# Substitutions in an antibody Fv against a DUF305 domain-containing protein

The target was a DUF305 domain-containing protein from Halomonas.

Target sequence: MPTYTGDPDVDFAQGMIPHHEGAIAMAEIVLAHGEDDEIRQLAEDIIAAQESEIAFLKGWLKRHGY

Starting Fv, with heavy (H:) and light (L:) chains each numbered sequentially: VH: EVQLVESGGGLVQPGGSLRLSCAASEFTLSKFIMSWVRQAPGKGLEWVSVILRRGNTNYADSVKGRFTISRDSSKNTLYLQMNSLRAEDTAVYYCARLSQYLPKDYWGQGTLVTVSS VL: DIQMTQPPSPLFASVGDRVTITCRASQSIDDSLAWYQQKPGKAPKLLIYKASNLGSGVPSRFSGSGSETEFTLTISSLQPDDFATYYCQQKYDFPYTFGQGTKVEIK

Backbone model:
Amino acid sequence: MPTYTGDPDVDFAQGMIPHHEGAIAMAEIVLAHGEDDEIRQLAEDIIAAQESEIAFLKGWLKRHGY
Amino acid sequence: EVQLVESGGGLVQPGGSLRLSCAASEFTLSKFIMSWVRQAPGKGLEWVSVILRRGNTNYADSVKGRFTISRDSSKNTLYLQMNSLRAEDTAVYYCARLSQYLPKDYWGQGTLVTVSS
Amino acid sequence: DIQMTQPPSPLFASVGDRVTITCRASQSIDDSLAWYQQKPGKAPKLLIYKASNLGSGVPSRFSGSGSETEFTLTISSLQPDDFATYYCQQKYDFPYTFGQGTKVEIK
């Protein structure tokens, strides 16, 4: 977990990036090794959504000096 | 099969405008990060613009203020509005679904924009 | 902006050679690096994503390594189909810049 700054907006942005990366890692395993089409589709949707949120959060942090 | 098909390229004079379209099939375009990438004749690849799932956009410095990326979810189509065109904007323009984490990218065939008197 | 530097082009090689292409970032980009192959008149094709993961349908003779600022694409035994131009791209921070490309040509 990142070190908390005490600013809840910054702490959310910094903390959510590694949580999203963890979810993406699980979804990657499903795409590589999973057999169920519905679960594989959900895994792709998760990656697409959370990758976009990571890009947004990184940009937000940069604009705010982090 | 997932497909991206660009259109709207052509010959245009400096200072002119052009709107490129990219029709997506077999996936919902607005669920993904979508990009424009260009390649001037005989040159390398240059990233141009991106639109995030939430609608946030970003641009290369060389096109900021002149180009606008957008999409229309009802038509499943990505756009690049290009204004104040310059000779150095001459390139093949690709739309692409790119990802850091997915094992497959999707690229269109490209559409040629030529900016010349 | 993060600059991506590739070695001078062209790189001459023969079928069967082990080919390495390097890519250097002007700052750390963690593992946010992709490699693409492009042939004339065609769109780029993803080879490697996240520095070391093989793209879908990409032959196993391709591999990627490196992190932070130094990255390498390796072709373990060059095939005739591999004569092409190779680009690295960072996806760490906007703008998502490409290297200038390295063309692999027949010796």

All structures and binding changes here were predicted by a computational model, not measured.

## Round 1: H:I33Y

H:I33Y was predicted to diminish binding sharply relative to the starting design, which remained the parent. In CDR-H1, H:I33 had rested against target E51 and S52. With tyrosine there, the model could not place the Fv reliably, suggesting that a long aromatic side chain did not fit where the compact isoleucine had.

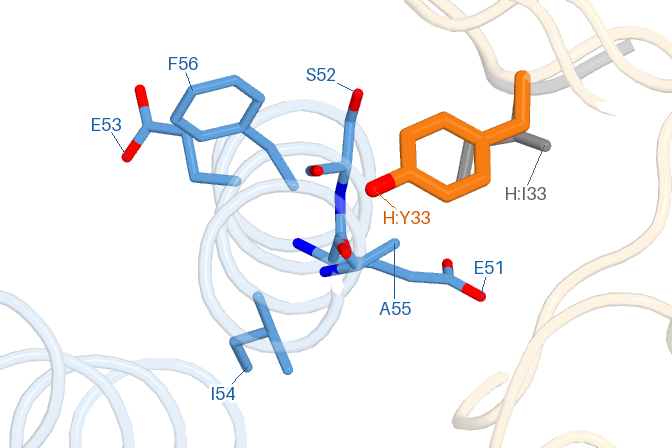
H:I33Y overlaid on the parent's pose, with the old side chain in gray, the new one in orange and target residues E51 to F56 in blue. In every panel, a dashed line is a polar contact in that particular model; the discussion ignores those that don't recur across predictions.

## Round 2: H:K31G and H:S99V

Together, H:K31G and H:S99V made the Fv far less likely to bind, by the model. H:K31 in CDR-H1 had only grazed target D45 and A48, whereas H:S99 in CDR-H3 had hydrogen-bonded to target E51. The variant had no dependable binding geometry. Valine lacks serine's hydroxyl and glycine can loosen a loop, so either substitution could have contributed.

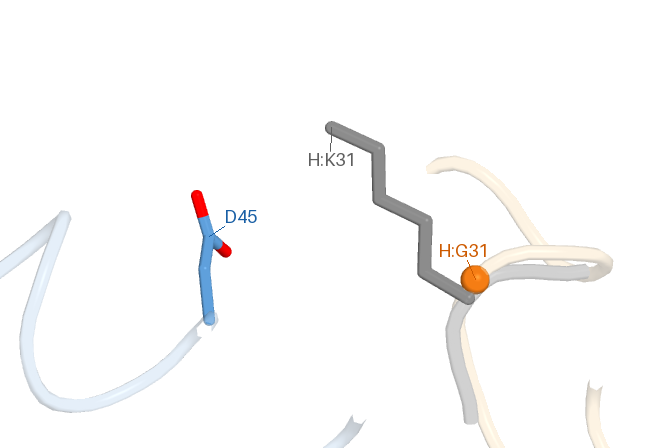
H:K31G overlaid on the parent's pose, near target D45.

## Round 3: H:Y101F

The model predicted that H:Y101F would greatly diminish binding. This CDR-H3 tyrosine had lain against target I24 and E51, and the variant could not be positioned with confidence. Phenylalanine keeps the ring and removes only the hydroxyl, which implied a role for that polar group, although the parent's contacts did not reveal one.

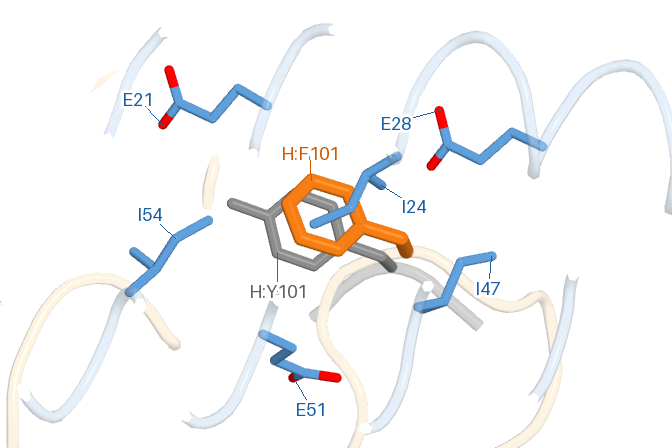
H:Y101F on the parent's pose, among target residues including E21, I24 and E51.

## Round 4: H:S99R

With H:S99R, binding became much less likely in the model. Serine had hydrogen-bonded to target E51, and although arginine can pair with glutamate, no reliable complex emerged. The position probably had room for only a small polar group, so a complementary charge could not make up for the bulk.

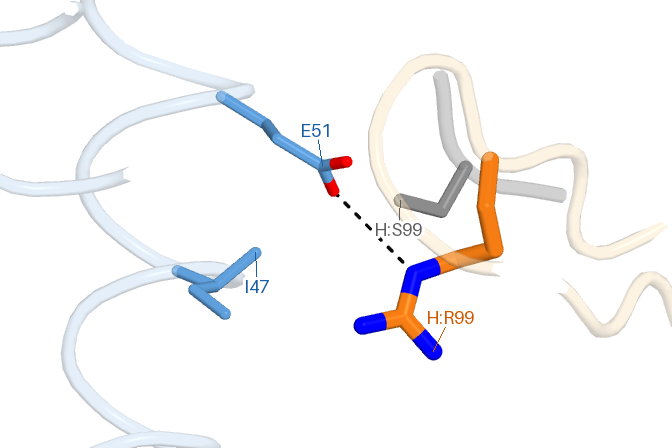
H:S99R beside target I47 and E51.

## Round 5: H:L102R

H:L102R was predicted to boost binding, and the variant became the parent. In CDR-H3, leucine had leaned on target E44 and I47. Arginine kept the contact with I47 and formed a salt bridge with target E28. Elsewhere, H:R53 gained a salt bridge with target D45, while H:R97 lost its own with target E44.

Arginine plausibly suited this patch because its hydrocarbon stem could cover an isoleucine while its charged tip reached a nearby acid. Since other contacts shifted too, the gain could not be assigned to the E28 bridge alone.

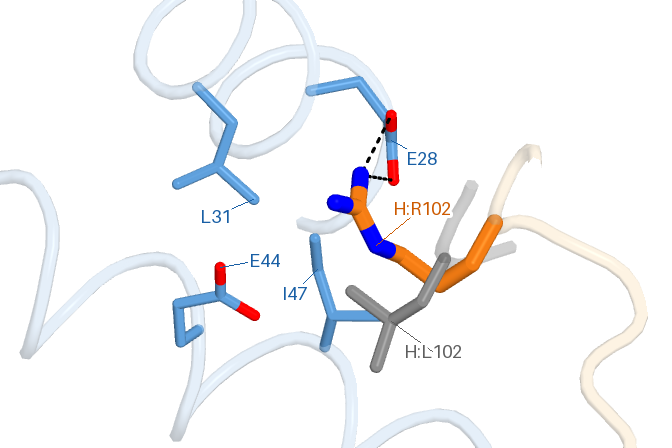
H:L102R with target E28, L31, E44 and I47.

## Round 6: L:D30S

Against the new parent, L:D30S was far less likely to bind, by the model. L:D30 in CDR-L1 had made no consistent contact with the target, yet the serine variant had no trustworthy placement. The contacts did not explain this result.

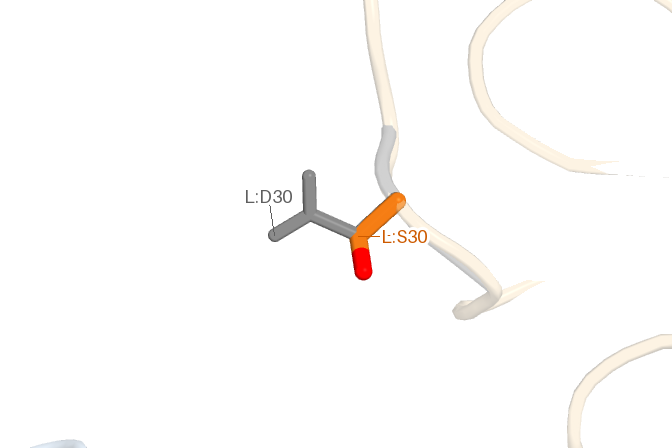
L:D30S on the parent's pose, with no target residue close enough to draw.

## Round 7: H:L29I

H:L29I left predicted binding essentially unchanged and was not kept. Neither leucine nor isoleucine at this CDR-H1 position engaged the target consistently, which fit a neutral exchange of similar hydrophobic residues. H:Y101 lost its contact with target I54 at no evident cost.

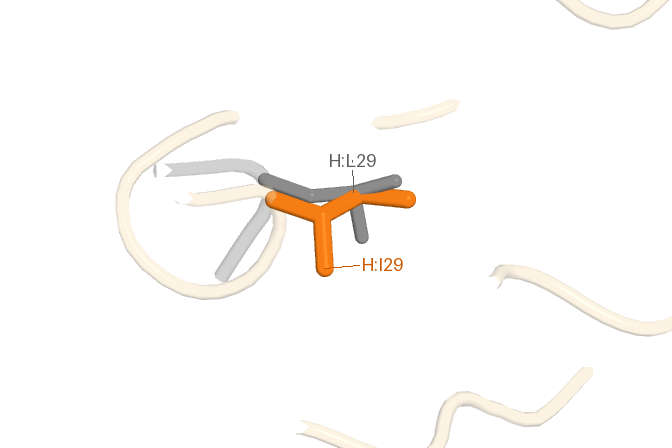
H:L29I, with no target residue within drawing range.

## Round 8: H:Y101S

Predicted binding fell steeply with H:Y101S. In the current parent, the tyrosine had nestled among target E21, I24, E51 and I54 and hydrogen-bonded to E21. The model found no convincing arrangement for the variant. Serine retains a hydroxyl, but it was presumably too short to reach the same partner or cover the surface beneath the ring.

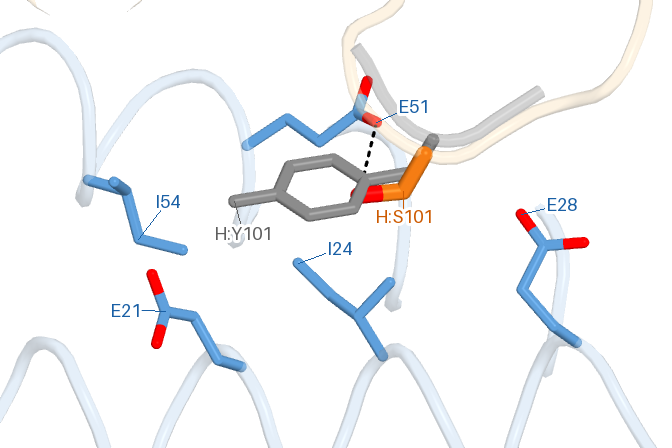
H:Y101S with target E21, I24, E28, E51 and I54.

## Round 9: H:Y101F and L:F94Y

The pair H:Y101F and L:F94Y was predicted to diminish binding severely. L:F94 in CDR-L3 had touched target A55 and made a backbone hydrogen bond with target K62, while H:Y101 had hydrogen-bonded to target E21. The new complex was too uncertain to interpret. Because H:Y101F alone had fared badly in the earlier parent, this round said little about L:F94Y.

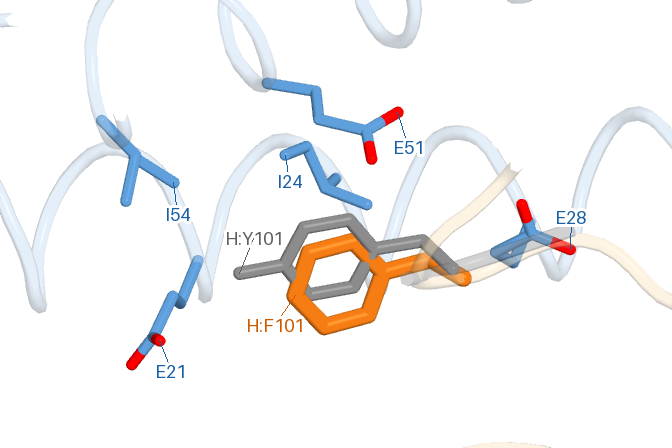
H:Y101F superimposed on the parent's pose, near target E21, I24 and E51.

## Round 10: H:R53K and H:Y101N

An Fv carrying H:R53K and H:Y101N was much less likely to bind, according to the model. H:R53 in CDR-H2 had formed a salt bridge with target D45, touched A49 and made a backbone hydrogen bond with S52. The variant's placement was unresolved. Lysine preserved the charge, whereas asparagine removed the ring at H:101, making it the likelier cause, though neither was tested alone.

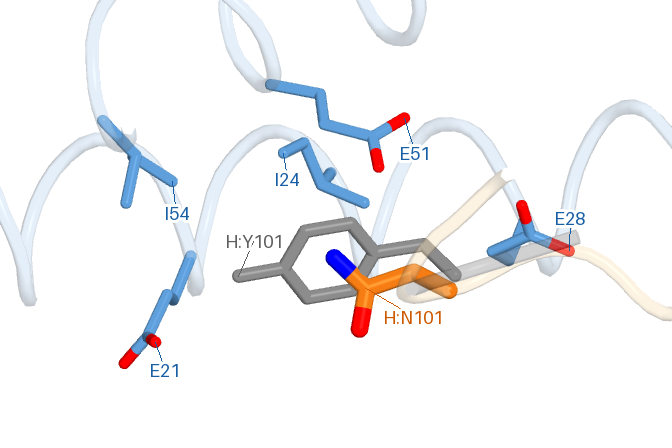
H:Y101N on the parent's pose, with target E21, I24, E28, E51 and I54.

## Round 11: H:F32I

H:F32I greatly diminished predicted binding. The CDR-H1 phenylalanine had sat against target A48, and without it the model settled on no clear complex. Alanine leaves a shallow surface on a helix, which a flat ring may have covered better than a branched side chain could.

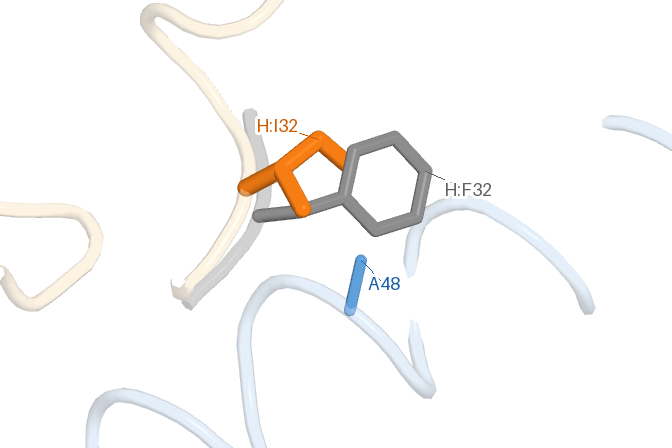
H:F32I overlaid on the parent's pose beside target A48.

## Round 12: H:F32Y and H:N56K

Combining H:F32Y with H:N56K made binding far less likely, by the model. H:F32 had contacted target A48, and H:N56 in CDR-H2 had lain against target F56. No reliable contacts could be read for the variant. An added hydroxyl near alanine or a new charge near phenylalanine could each have been unfavorable, but their effects were not separated.

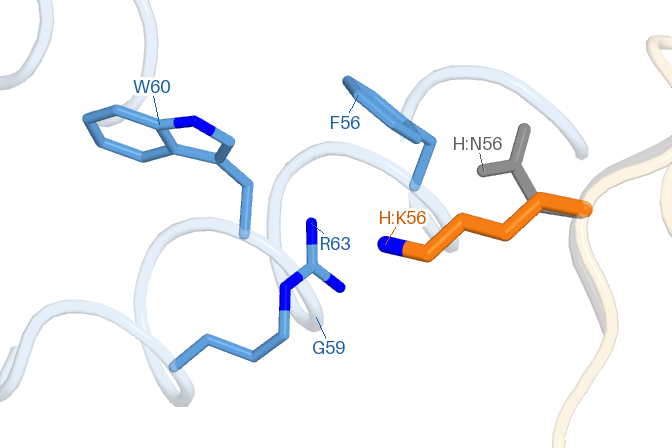
H:N56K on the parent's pose, near target F56, G59, W60 and R63.

## Round 13: H:L52E

H:L52E was predicted to diminish binding substantially. The CDR-H2 leucine had packed against target A55 and F56, whereas glutamate only brushed these residues and S52. H:R53 lost its salt bridge with target D45 and its backbone hydrogen bond with S52, and H:N56 came away from target F56.

A new salt bridge between H:K31 and target D45 did not compensate. Placing a carboxylate against a hydrophobic patch costs it favorable contact with water, which probably unsettled the surrounding loop.

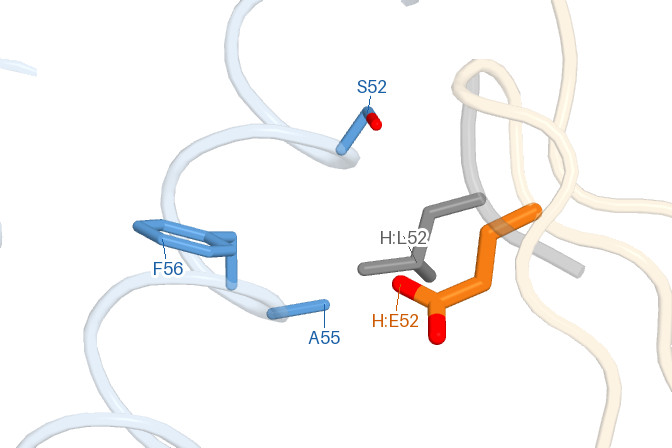
H:L52E facing target S52, A55 and F56.

## Round 14: L:Y92R

The model rated L:Y92R far less likely to bind than the parent. L:Y92 in CDR-L3 had made a backbone hydrogen bond with target K58, and the variant could not be placed securely. Such a bond need not depend on the side chain, but arginine may have repelled the lysine or altered the loop's shape.

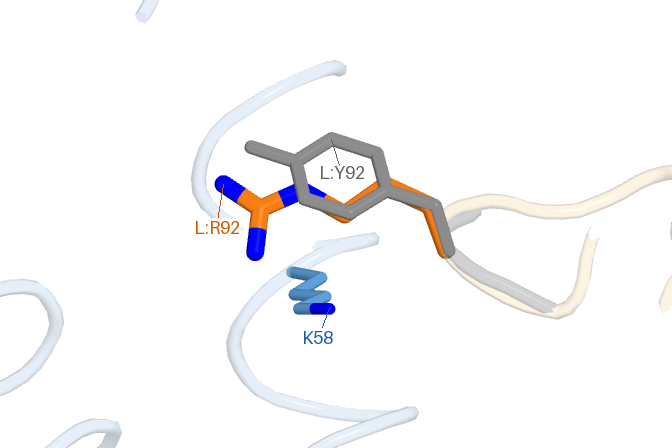
L:Y92R superimposed on the parent's pose beside target K58.

## Round 15: H:R53F and H:S99K

A large drop in predicted binding followed H:R53F and H:S99K. H:R53 had engaged target D45, A49 and S52, and H:S99 had hydrogen-bonded to target E51. The variant's orientation was uncertain. Lysine at H:99 may have been too long, as arginine had seemed to be, but a contribution from H:R53F could not be excluded.

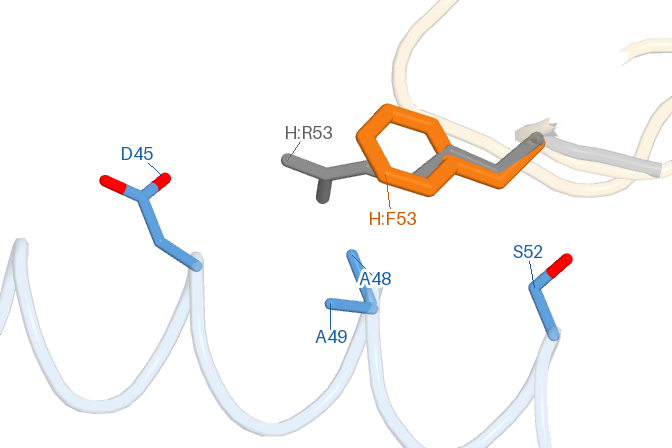
H:R53F with target D45, A48, A49 and S52.

## Round 16: H:R54N and L:F94I

H:R54N and L:F94I together made the Fv more likely to bind, by the model, and both joined H:L102R in the parent. In CDR-H2, H:R54 had skimmed target S52, and asparagine lightly touched both S52 and F56. At L:94, isoleucine kept the backbone hydrogen bond with target K62 but gave up the packing against A55. H:Y101 also lost contact with target I54.

These contacts did not account for the gain. Smaller side chains may have eased crowding, but neither substitution could be credited separately.

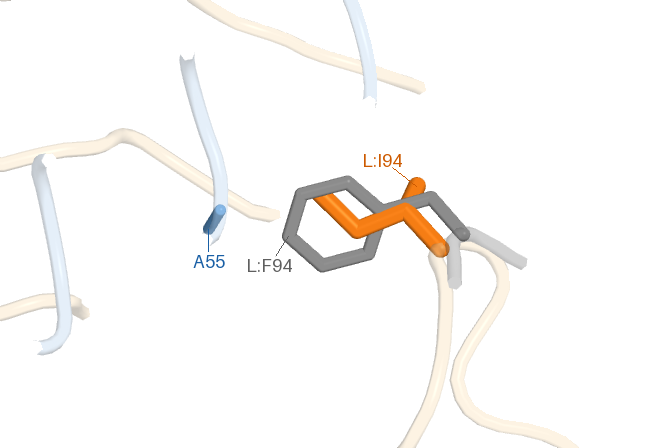
L:F94I next to target A55.

## Round 17: L:K91L

L:K91L was predicted to diminish binding strongly and was dropped. Neither residue at this CDR-L3 position made a lasting contact with the target. Nevertheless, target E51 lost its hydrogen bond with H:S99 and its backbone hydrogen bond with H:Q100, pairing instead with H:R102. The lysine may therefore have helped hold CDR-H3 in position, an indirect role that the new salt bridge did not replace.

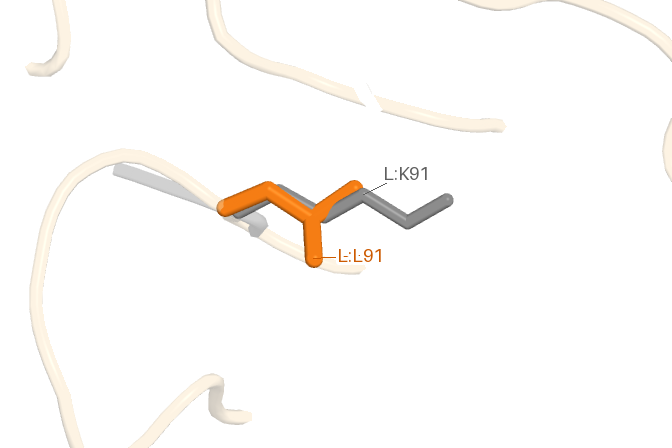
L:K91L, with no target residue near enough to show.

## Round 18: H:R53V

The model predicted that H:R53V would boost binding, and it was carried forward. In this parent, H:R53 had touched target A49 and made a backbone hydrogen bond with S52, but no longer showed its salt bridge with D45. Valine preserved the hydrogen bond and packed directly against target S52. A compact side chain plausibly fit better than a long, flexible one whose charge had no steady partner on the target.

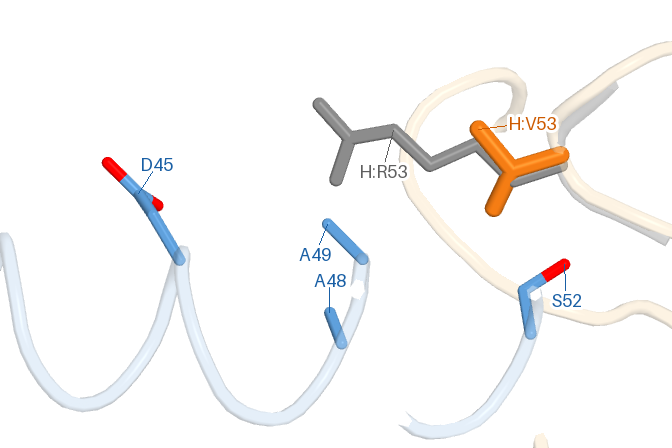
H:R53V among target D45, A48, A49 and S52.

## The final design

The best design carried H:R53V, H:R54N, H:L102R and L:F94I. By the model, it was far more likely to bind than the starting Fv, and its interface was predicted with confidence.

Final Fv: VH: EVQLVESGGGLVQPGGSLRLSCAASEFTLSKFIMSWVRQAPGKGLEWVSVILVNGNTNYADSVKGRFTISRDSSKNTLYLQMNSLRAEDTAVYYCARLSQYRPKDYWGQGTLVTVSS VL: DIQMTQPPSPLFASVGDRVTITCRASQSIDDSLAWYQQKPGKAPKLLIYKASNLGSGVPSRFSGSGSETEFTLTISSLQPDDFATYYCQQKYDIPYTFGQGTKVEIK

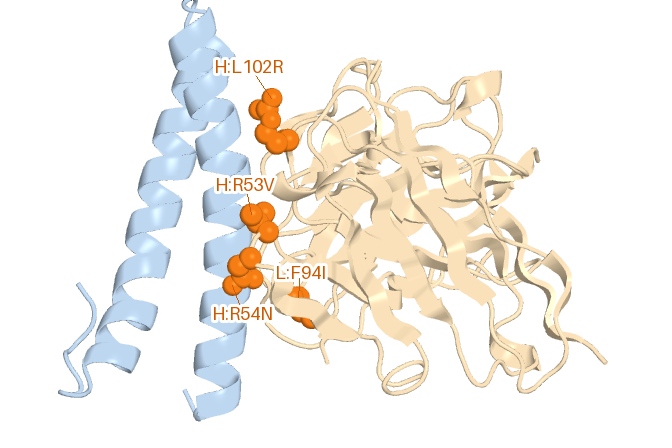
The final complex, with the target in pale blue, the Fv in pale orange and the side chains that differ from the start as orange spheres.

## What this target wants from a binder

The predictions favored a close fit to the target's helices. In CDR-H3, that meant a small polar serine at H:99 and the backbone at H:Q100 hydrogen-bonding to target E51, with a full tyrosine at H:101 against target I24, E28 and E51. Arginine was preferred to leucine at H:102, although in the final complex it retained its contact with target I47 without the E28 salt bridge.

Along target A48 to F56, the model favored uncharged packing: phenylalanine at H:32, aliphatic residues at H:33, H:52 and H:53, and asparagine retained at H:56. The light chain met the target's lysines, through a backbone hydrogen bond from L:Y92 to K58 and a salt bridge from L:D93 to K62.

The predictions argued against bulk at H:33 or H:99, an acid at H:52, arginine at L:92, and removing either the ring or the hydroxyl of H:Y101. They also favored keeping L:D30 and L:K91, whose replacement was costly even though neither steadily touched the target.